Biochemist: The target is microtubule-associated protein 1 light chain 3 gamma.

Target sequence: MPPYDKPQNQKPFKLRKSFATRKLEVDGIRSKFPNKIPVIIESYQREKYLPPLDKTKFLVPQELTMTQFVTIIRNRMALLPTQAFYLLINNTGLSSMSLTMAQMYRDHQDDDGFLYMTYASQEMFGSASA

Starting minibinder: SEEDEGEGNPDEWTDTQYRLAAEIDRLAERLIRRLRKRKAAGIDPEEAQRRIEQANQLMFKILQGKAAARRAIEKLKELLEQ

Backbone model:
């Protein structure tokens, strides 16, 4: 069932929390879980066809590959095998689905220390690059 | 319970989520450490590697939700008892 357009606009996570707050969160979580990657996942701004993901902030094992992560998120959203689902990093396309979260974090972490991802039902053409 | 459901602000981790993540890590790391020793000793290294991958899959259940994480913790405990 497609959702109604909500009258309220959901600001991106970076606009809902200050840089100082986001940095403190990352520093705190990384001290407790040094082998996990703090990831922010948000829907593409015009996404209408996927069910909403119920969490924005994930603590992800660093050994997980992008292929495994996509599968897990698809399962969490109860997507049918025929439903398209794409993850973008820093609003660019994926460079390789075999890279681990540790590798993605090293190359693409934000200045605040989070790794930002966007999901969409439509493939965004282009490749991720450093 | 309401705490177990993790309801609330989707932008925040709950104390339950932190606790489950810490426990799943502790159990999985213990199991993987044992399996890596077996692999390094040449004791059925292909099976040890397959079981390391199994342990990682159980650890990844934290990303599917609290119920999945709790079931993964119980499975990890069973595997550690073997």
């Amino acid at each position: 069932m497609p959702p109604y357009d909500k009258p309220q606009n959901q600001k991106p996570f970076k606009l809902r929390k200050s840089f100082a707050t986001r940095k403190l969160e990352v520093d705190g979580i990384r001290s407790k879980f040094p082998n996990k990657i703090p990831v922010i996942i948000e829907s593409y701004q015009r996404e209408k066809y996927l069910p909403p993901l119920d969490k924005t902030k994930f603590l992800v094992p660093q050994e997980l590959t992008m292929t495994q992560f996509v599968t897990i998120i698809r399962n969490r959203m109860a997507l049918l095998p025929t439903q398209a689902f794409y993850l973008l990093i820093n609003n660019t396309g994926l460079s390789s689905m075999s890279l681990t979260m540790a590798q993605m974090y090293r190359d693409h972490q934000d200045d605040d220390g989070f790794l930002y991802m966007t999901y969409a039902s439509q493939e965004m053409f282009g490749s991720a690059s450093a | 319970s309401e705490e177990d459901e993790g309801e609330g602000n989707p932008d925040e981790w709950t104390d339950t989520q932190y606790r489950l993540a810490a426990e799943i890590d502790r159990l999985a790391e213990r199991l993987i450490r044992r399996l890596r020793k077996r692999k390094a000793a040449g004791i059925d290294p292909e099976e040890a590697q397959r079981r390391i991958e199994q342990a990682n899959q159980l650890m990844f259940k934290i990303l599917q939700g609290k119920a999945a994480a709790r079931r993964a913790i119980e499975k990890l405990k069973e595997l550690l008892e073997q």

Structural biologist: All structures and binding outcomes here are computed predictions, not measurements.

Biochemist: Binder Met59 rests against target Pro61, while binder Lys61 has no lasting contact. If you tried Met59→Ser with Lys61→Leu, what would you anticipate for binding?

Structural biologist: A predicted improvement, so this design becomes the parent for further replacements. Neither new residue keeps hold of the target, so the contacts don't explain the gain.

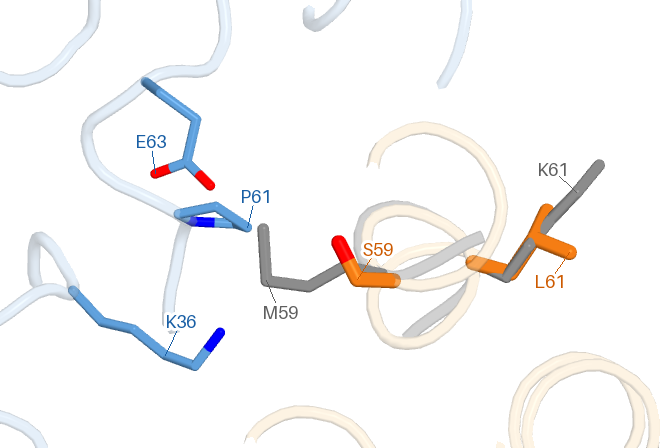
Met59→Ser and Lys61→Leu near target Lys36, Pro61 and Glu63, with old side chains gray, new ones orange and target residues blue. Each close-up shows one of several predicted models, with close polar atoms joined by dashes; the text counts only contacts that most of the models share.

Biochemist: The parent's Tyr18, in the first helix, lies against target Phe33. How's binding affected by Tyr18→Leu?

Structural biologist: Very positively, the predictions say, and the replacement is kept. Leucine touches both Ile29 and Phe33 of the target. Its smaller, wholly nonpolar side chain probably fits this hydrophobic patch better.

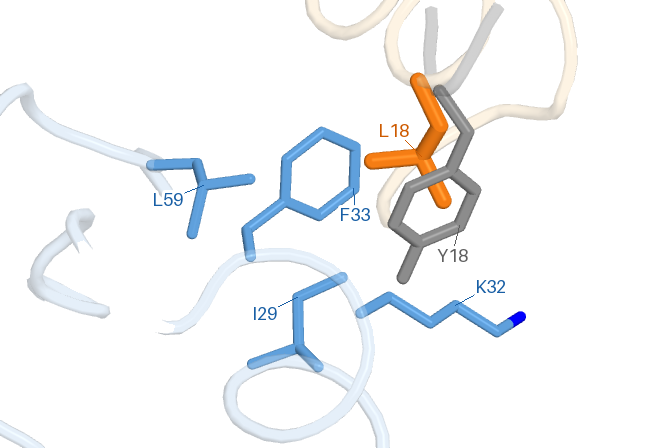
Tyr18→Leu beside target Ile29, Lys32, Phe33 and Leu59.

Biochemist: Binder Gln17 grazes target Lys55, binder Ala21 meets target Phe33, and binder Phe60 covers target Pro61, Glu63 and Leu64. Would swapping the parent for a Gln17→Glu, Ala21→Val and Phe60→His design improve our hit?

Structural biologist: Yes, a computed improvement, and all three carry forward. The glutamate forms a salt bridge with target Lys55, and the valine stays on Phe33. The histidine keeps target Pro61 and Leu64 while hydrogen-bonding to Glu63. Binder Trp13 also gains contact with target Phe58. The polar pairings plausibly help, but no replacement can be credited alone.

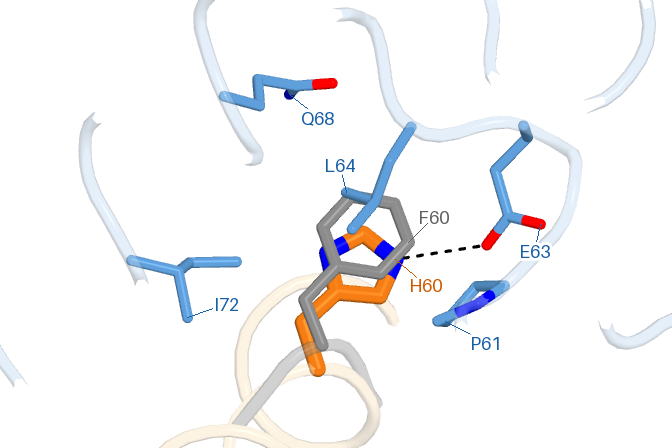
Phe60→His near target Pro61, Glu63 and Leu64.

Biochemist: Binder Glu17 and Asp25 pair with target Lys55 and Lys36, respectively, and binder Ala22 touches target Phe33. What would you anticipate from Glu17→Tyr, Ala22→Ile and Asp25→Tyr?

Structural biologist: A steep decline in predicted binding. The binder can't be placed reliably, so its new contacts are unknown. Removing two acids that pair with lysines is a plausible cause.

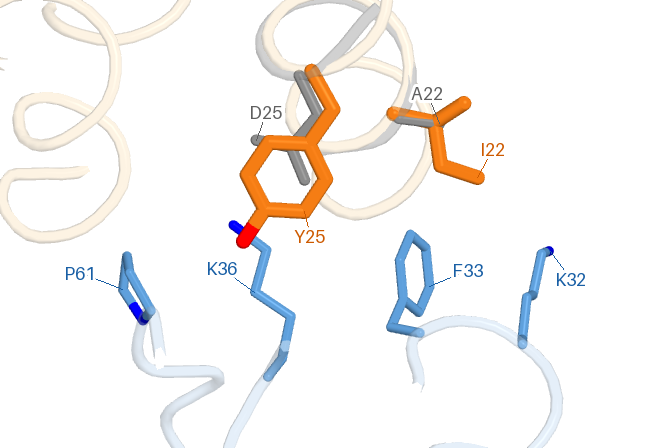
Asp25→Tyr and Ala22→Ile overlaid on the parent's pose, near target Phe33 and Lys36.

Biochemist: Binder Trp13, in a loop, nestles among target Ile29, Pro38, Lys57, Phe58, Leu59 and Phe114. Binder Gln64 skims target Ile72, Asn75 and Arg76, and binder Gly65 skims that arginine too. How's binding affected by Trp13→Asn, Gln64→Val and Gly65→Trp?

Structural biologist: Very negatively in the model, with no dependable bound arrangement. A small polar asparagine probably can't fill the tryptophan's hydrophobic pocket, though the other replacements may contribute.

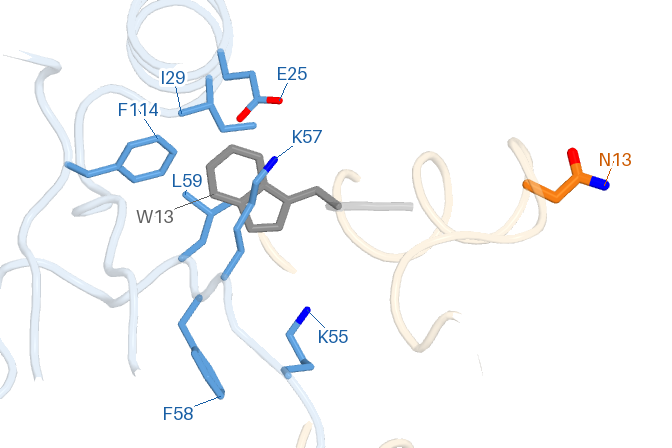
Trp13→Asn overlaid on the parent's pose, among target Ile29, Phe58, Leu59 and Phe114.

Biochemist: Would Trp13→Tyr alone, in that same pocket, improve on the parent?

Structural biologist: No, it's predicted to be a lateral change, so tryptophan stays. Tyrosine keeps target Ile29, Lys57, Phe58 and Leu59, loses Pro38 and Phe114, and adds contact with Glu25 and a hydrogen bond to the Phe58 backbone. Those additions may compensate for the smaller ring.

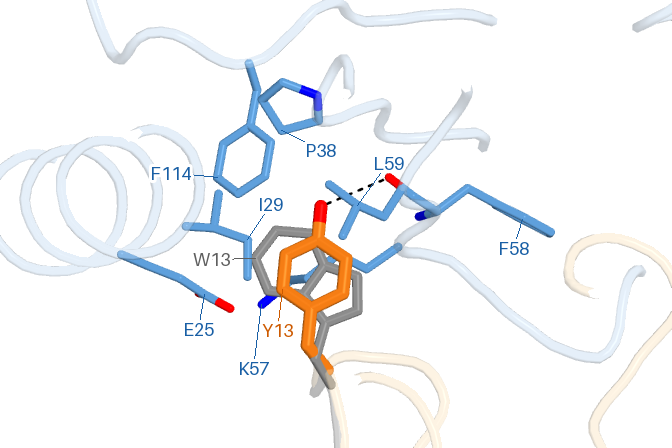
Trp13→Tyr among target Glu25, Ile29, Pro38, Phe58 and Phe114.

Biochemist: Binder Glu7 has no stable partner. What would you anticipate from Glu7→Gln, together with Trp13→Asn in the pocket and Gly65→Trp beside target Arg76?

Structural biologist: A large predicted decline, without a trustworthy placement. Losing the aromatic ring is again the likely reason, but both asparagine designs also put tryptophan at binder position 65, so the effects can't be separated.

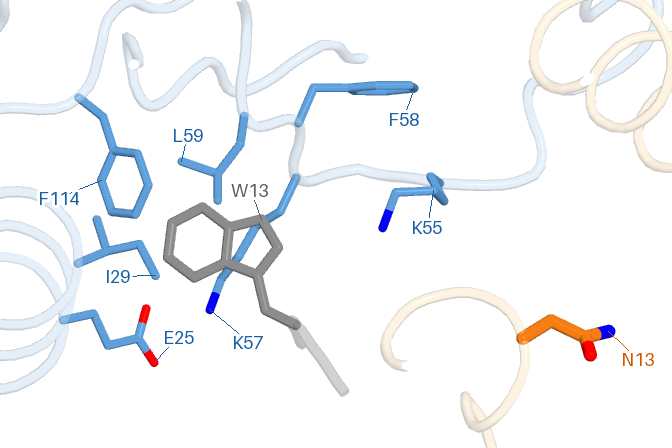
Trp13→Asn superimposed on the parent's pose, near target Ile29, Lys57, Phe58 and Phe114.

Biochemist: Binder Pro10 leans on target Lys55 and makes backbone hydrogen bonds with Thr56 and Lys57. Binder Glu12 pairs with target Lys17 and Lys57, near the like-charged Glu25. How's binding affected by Pro10→Lys and Glu12→Asp, plus Glu7→Trp at that unpartnered position?

Structural biologist: Very negatively, by prediction. The new tryptophan and lysine both touch target Lys55, and the aspartate keeps both salt bridges, but position 10 loses its backbone bonds. Binder Trp13 trades target Pro38 for Glu25, while binder His60 and Leu63 lose their respective links to target Glu63 and Pro61. This suggests that the altered loop unsettles the wider interface.

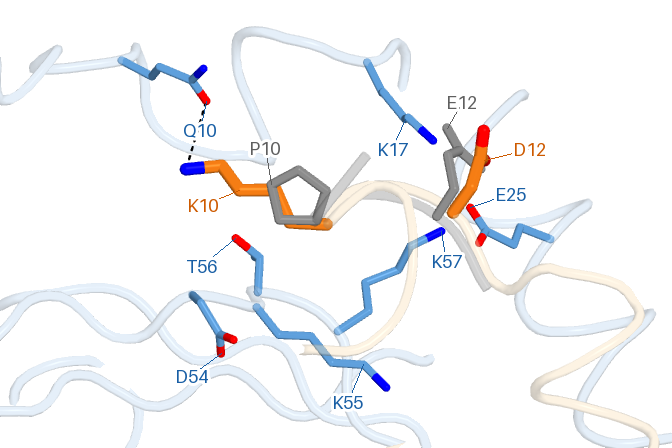
Pro10→Lys and Glu12→Asp near target Lys17, Lys55, Thr56 and Lys57.

Biochemist: Would Pro10→Tyr alone, along that stretch from target Lys55 to Lys57, improve our hit?

Structural biologist: No, a major setback is expected, and the binder's position becomes uncertain. A bulky ring may be hard to accommodate where the two backbones pair.

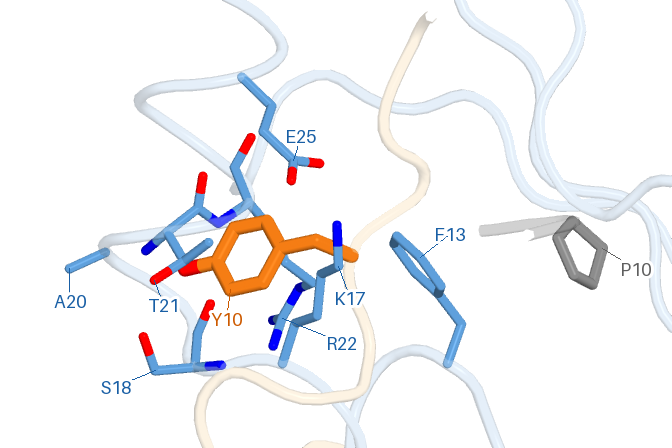
Pro10→Tyr overlaid on the parent's pose, with target Phe13, Lys17, Thr21 and Glu25.

Biochemist: What would you anticipate from Pro10→Lys at that site, combined with Ala22→Ser against target Phe33?

Structural biologist: Essentially no change in modelled binding, so the parent stands. The lysine touches target Asp54 and Lys55, hydrogen-bonds to the Leu53 backbone and retains backbone pairing with Thr56. The serine only brushes target Phe33. Proline thus seems dispensable, perhaps provided some backbone pairing survives.

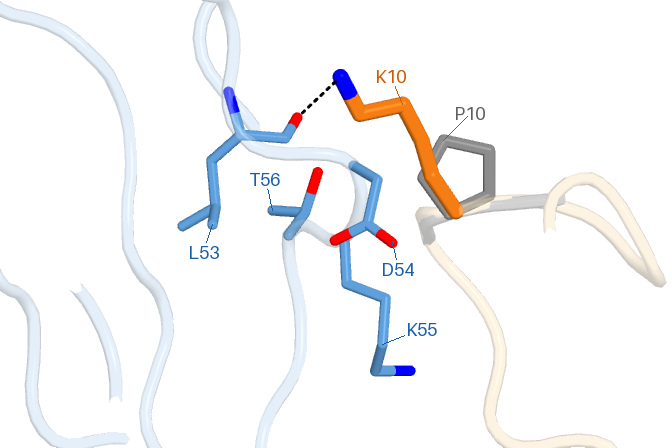
Pro10→Lys beside target Leu53, Asp54, Lys55 and Thr56.

Biochemist: Binder Asp25 makes the salt bridge to target Lys36. How's binding affected by Asp25→Tyr alone?

Structural biologist: Very negatively in the predictions, which settle on no reliable complex. Lost charge pairing, added bulk or both may be responsible. This replacement could be enough to explain the decline of the earlier design containing it.

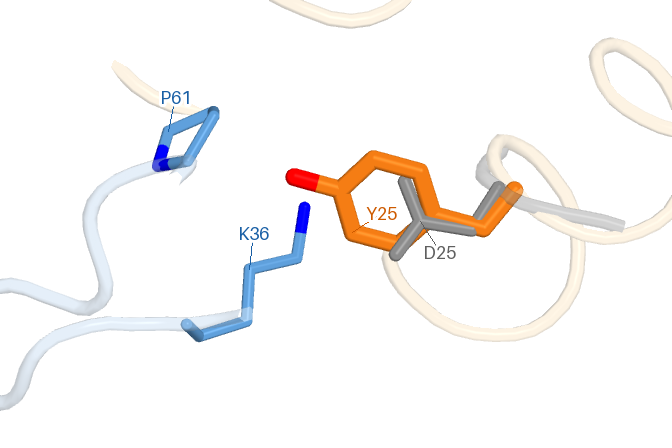
Asp25→Tyr overlaid on the parent's pose, near target Lys36 and Pro61.

Biochemist: Binder His60 sits against target Pro61 and Leu64 and bonds to Glu63, while binder Glu7 remains free. Would a Glu7→Trp and His60→Val design improve on the parent?

Structural biologist: No, it's a large computed setback, with no convincing docking. Valine can't supply histidine's side-chain hydrogen bond, which may matter. However, both designs containing Glu7→Trp fare badly, so the blame is unresolved.

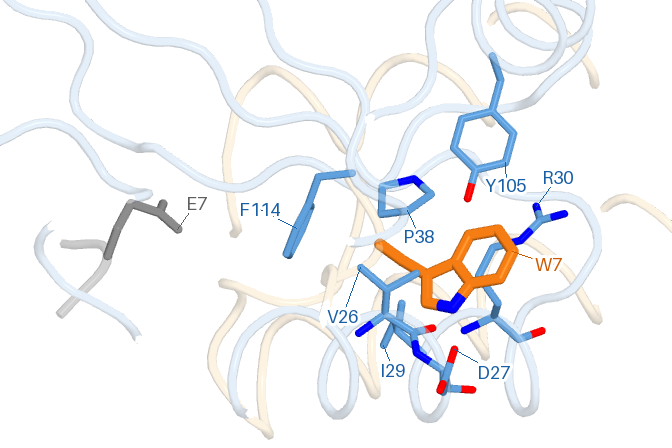
Glu7→Trp overlaid on the parent's pose, with target Val26, Ile29, Arg30 and Tyr105.

Biochemist: Binder Leu63, in the second helix, tucks against target Val60, Pro61, Phe69 and Ile72, with a backbone hydrogen bond to Arg76. What would you anticipate from Leu63→Phe, plus Gln64→Ser at its loosely engaged neighbor?

Structural biologist: A sharp drop in predicted binding. Phenylalanine keeps most of those contacts and reaches target Leu59, but loses Phe69. The serine merely grazes target Arg76. The rigid ring may seat less well than leucine in this pocket, although its effect isn't isolated.

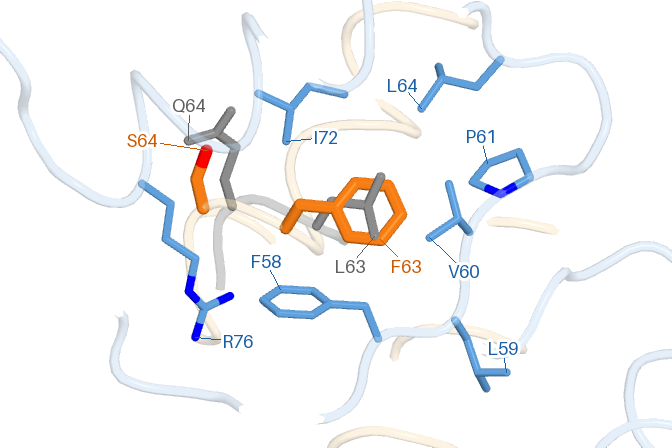
Leu63→Phe and Gln64→Ser near target Leu59, Val60, Pro61, Ile72 and Arg76.

Biochemist: Binder Thr14 is a loop residue without a persistent target contact. How's binding affected by Thr14→Ser?

Structural biologist: It isn't, really, in the model, and the parent is retained. Serine has no regular partner either, so the missing methyl group probably matters little.

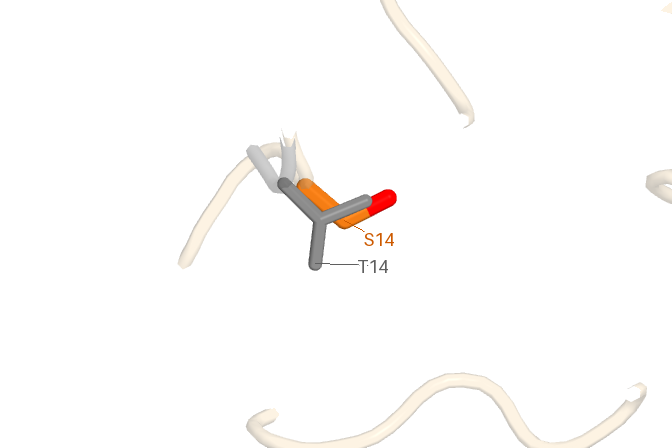
Thr14→Ser, with no target residue close enough to draw.

Biochemist: Binder Asp11 touches target Phe13, forms a salt bridge with Arg16, and hydrogen-bonds with Lys17, Thr56 and Lys57. Binder Leu18 covers target Ile29 and Phe33, and binder His60 bonds to target Glu63. Would Asp11→Asn, Leu18→Val and His60→Asn improve our hit?

Structural biologist: No, a predicted setback. Binder Asn11 loses that network and just brushes target Glu25, while the valine reaches only target Phe33. Binder Asn60 skims target Pro61, Leu64 and Ile72, and binder Leu63 loses target Pro61. Lost charge and shorter side chains probably share the cost.

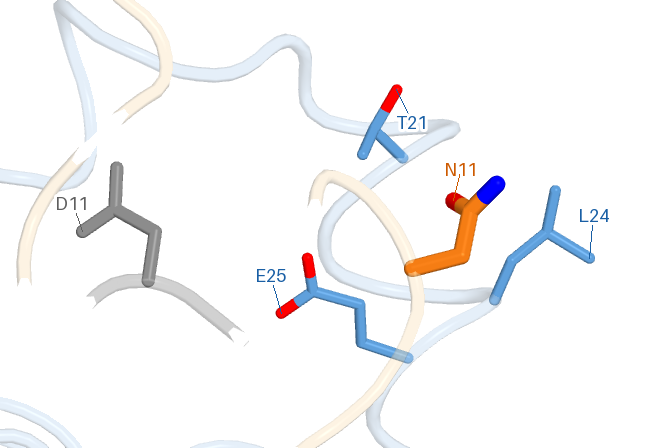
Asp11→Asn, with the parent overlaid on the new pose, near target Thr21, Leu24 and Glu25.

Biochemist: Binder Glu17, Ala22 and Asp25 meet target Lys55, Phe33 and Lys36, respectively. What would you anticipate from Glu17→Pro, Ala22→Leu and Asp25→Asn?

Structural biologist: A large decline in computed binding, with no clear bound position. Neither salt bridge can form, proline may distort the helix, and leucine may crowd target Phe33.

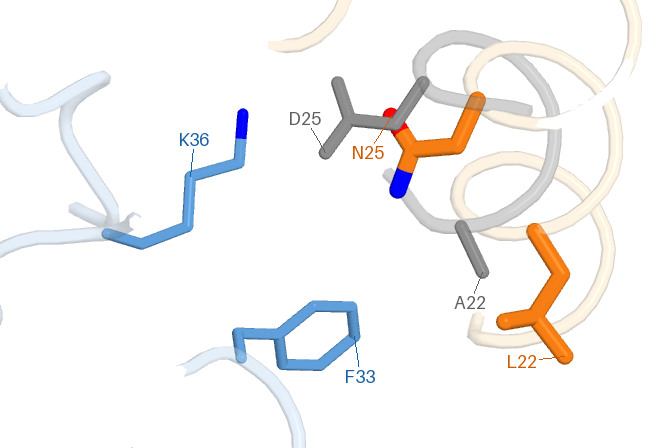
Asp25→Asn and Ala22→Leu overlaid on the parent's pose, beside target Phe33 and Lys36.

Biochemist: Which design comes out best overall?

Structural biologist: The one carrying Gln17→Glu, Tyr18→Leu, Ala21→Val, Met59→Ser, Phe60→His and Lys61→Leu. Its interface is confidently modelled, and its predicted binding is far better than the starting design's.

Final sequence: SEEDEGEGNPDEWTDTELRLVAEIDRLAERLIRRLRKRKAAGIDPEEAQRRIEQANQLSHLILQGKAAARRAIEKLKELLEQ

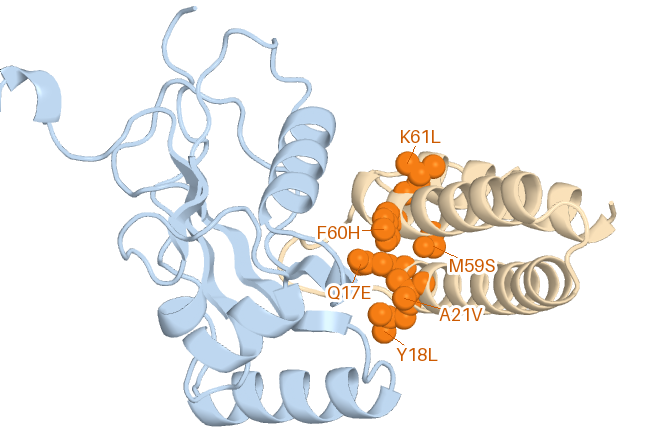
The whole final complex, with the target pale blue, the binder pale orange and side chains that differ from the start as orange spheres.

Biochemist: What does this target want from a binder?

Structural biologist: The predictions favor two hydrophobic anchors: tryptophan or tyrosine at binder position 13, in the pocket by target Ile29 and Leu59, and leucine at binder position 63, against target Val60, Phe69 and Ile72. Binder Leu18, the clearest single gain, covers target Ile29 and Phe33, with compact residues alongside it at 21 and 22.

Around these, they favor acids at binder positions 11, 12, 17 and 25, facing the target's lysines and Arg16. They also favor histidine at binder position 60 to reach target Glu63, and a loop whose backbone pairs with target Thr56.

They argue against tyrosine at binder positions 10 and 25. Less certainly, because these replacements come only in combinations, they disfavor asparagine at 13, phenylalanine at 63, tryptophan at 7 or 65, shorter side chains at 18 or 60, and neutralizing the interface acids.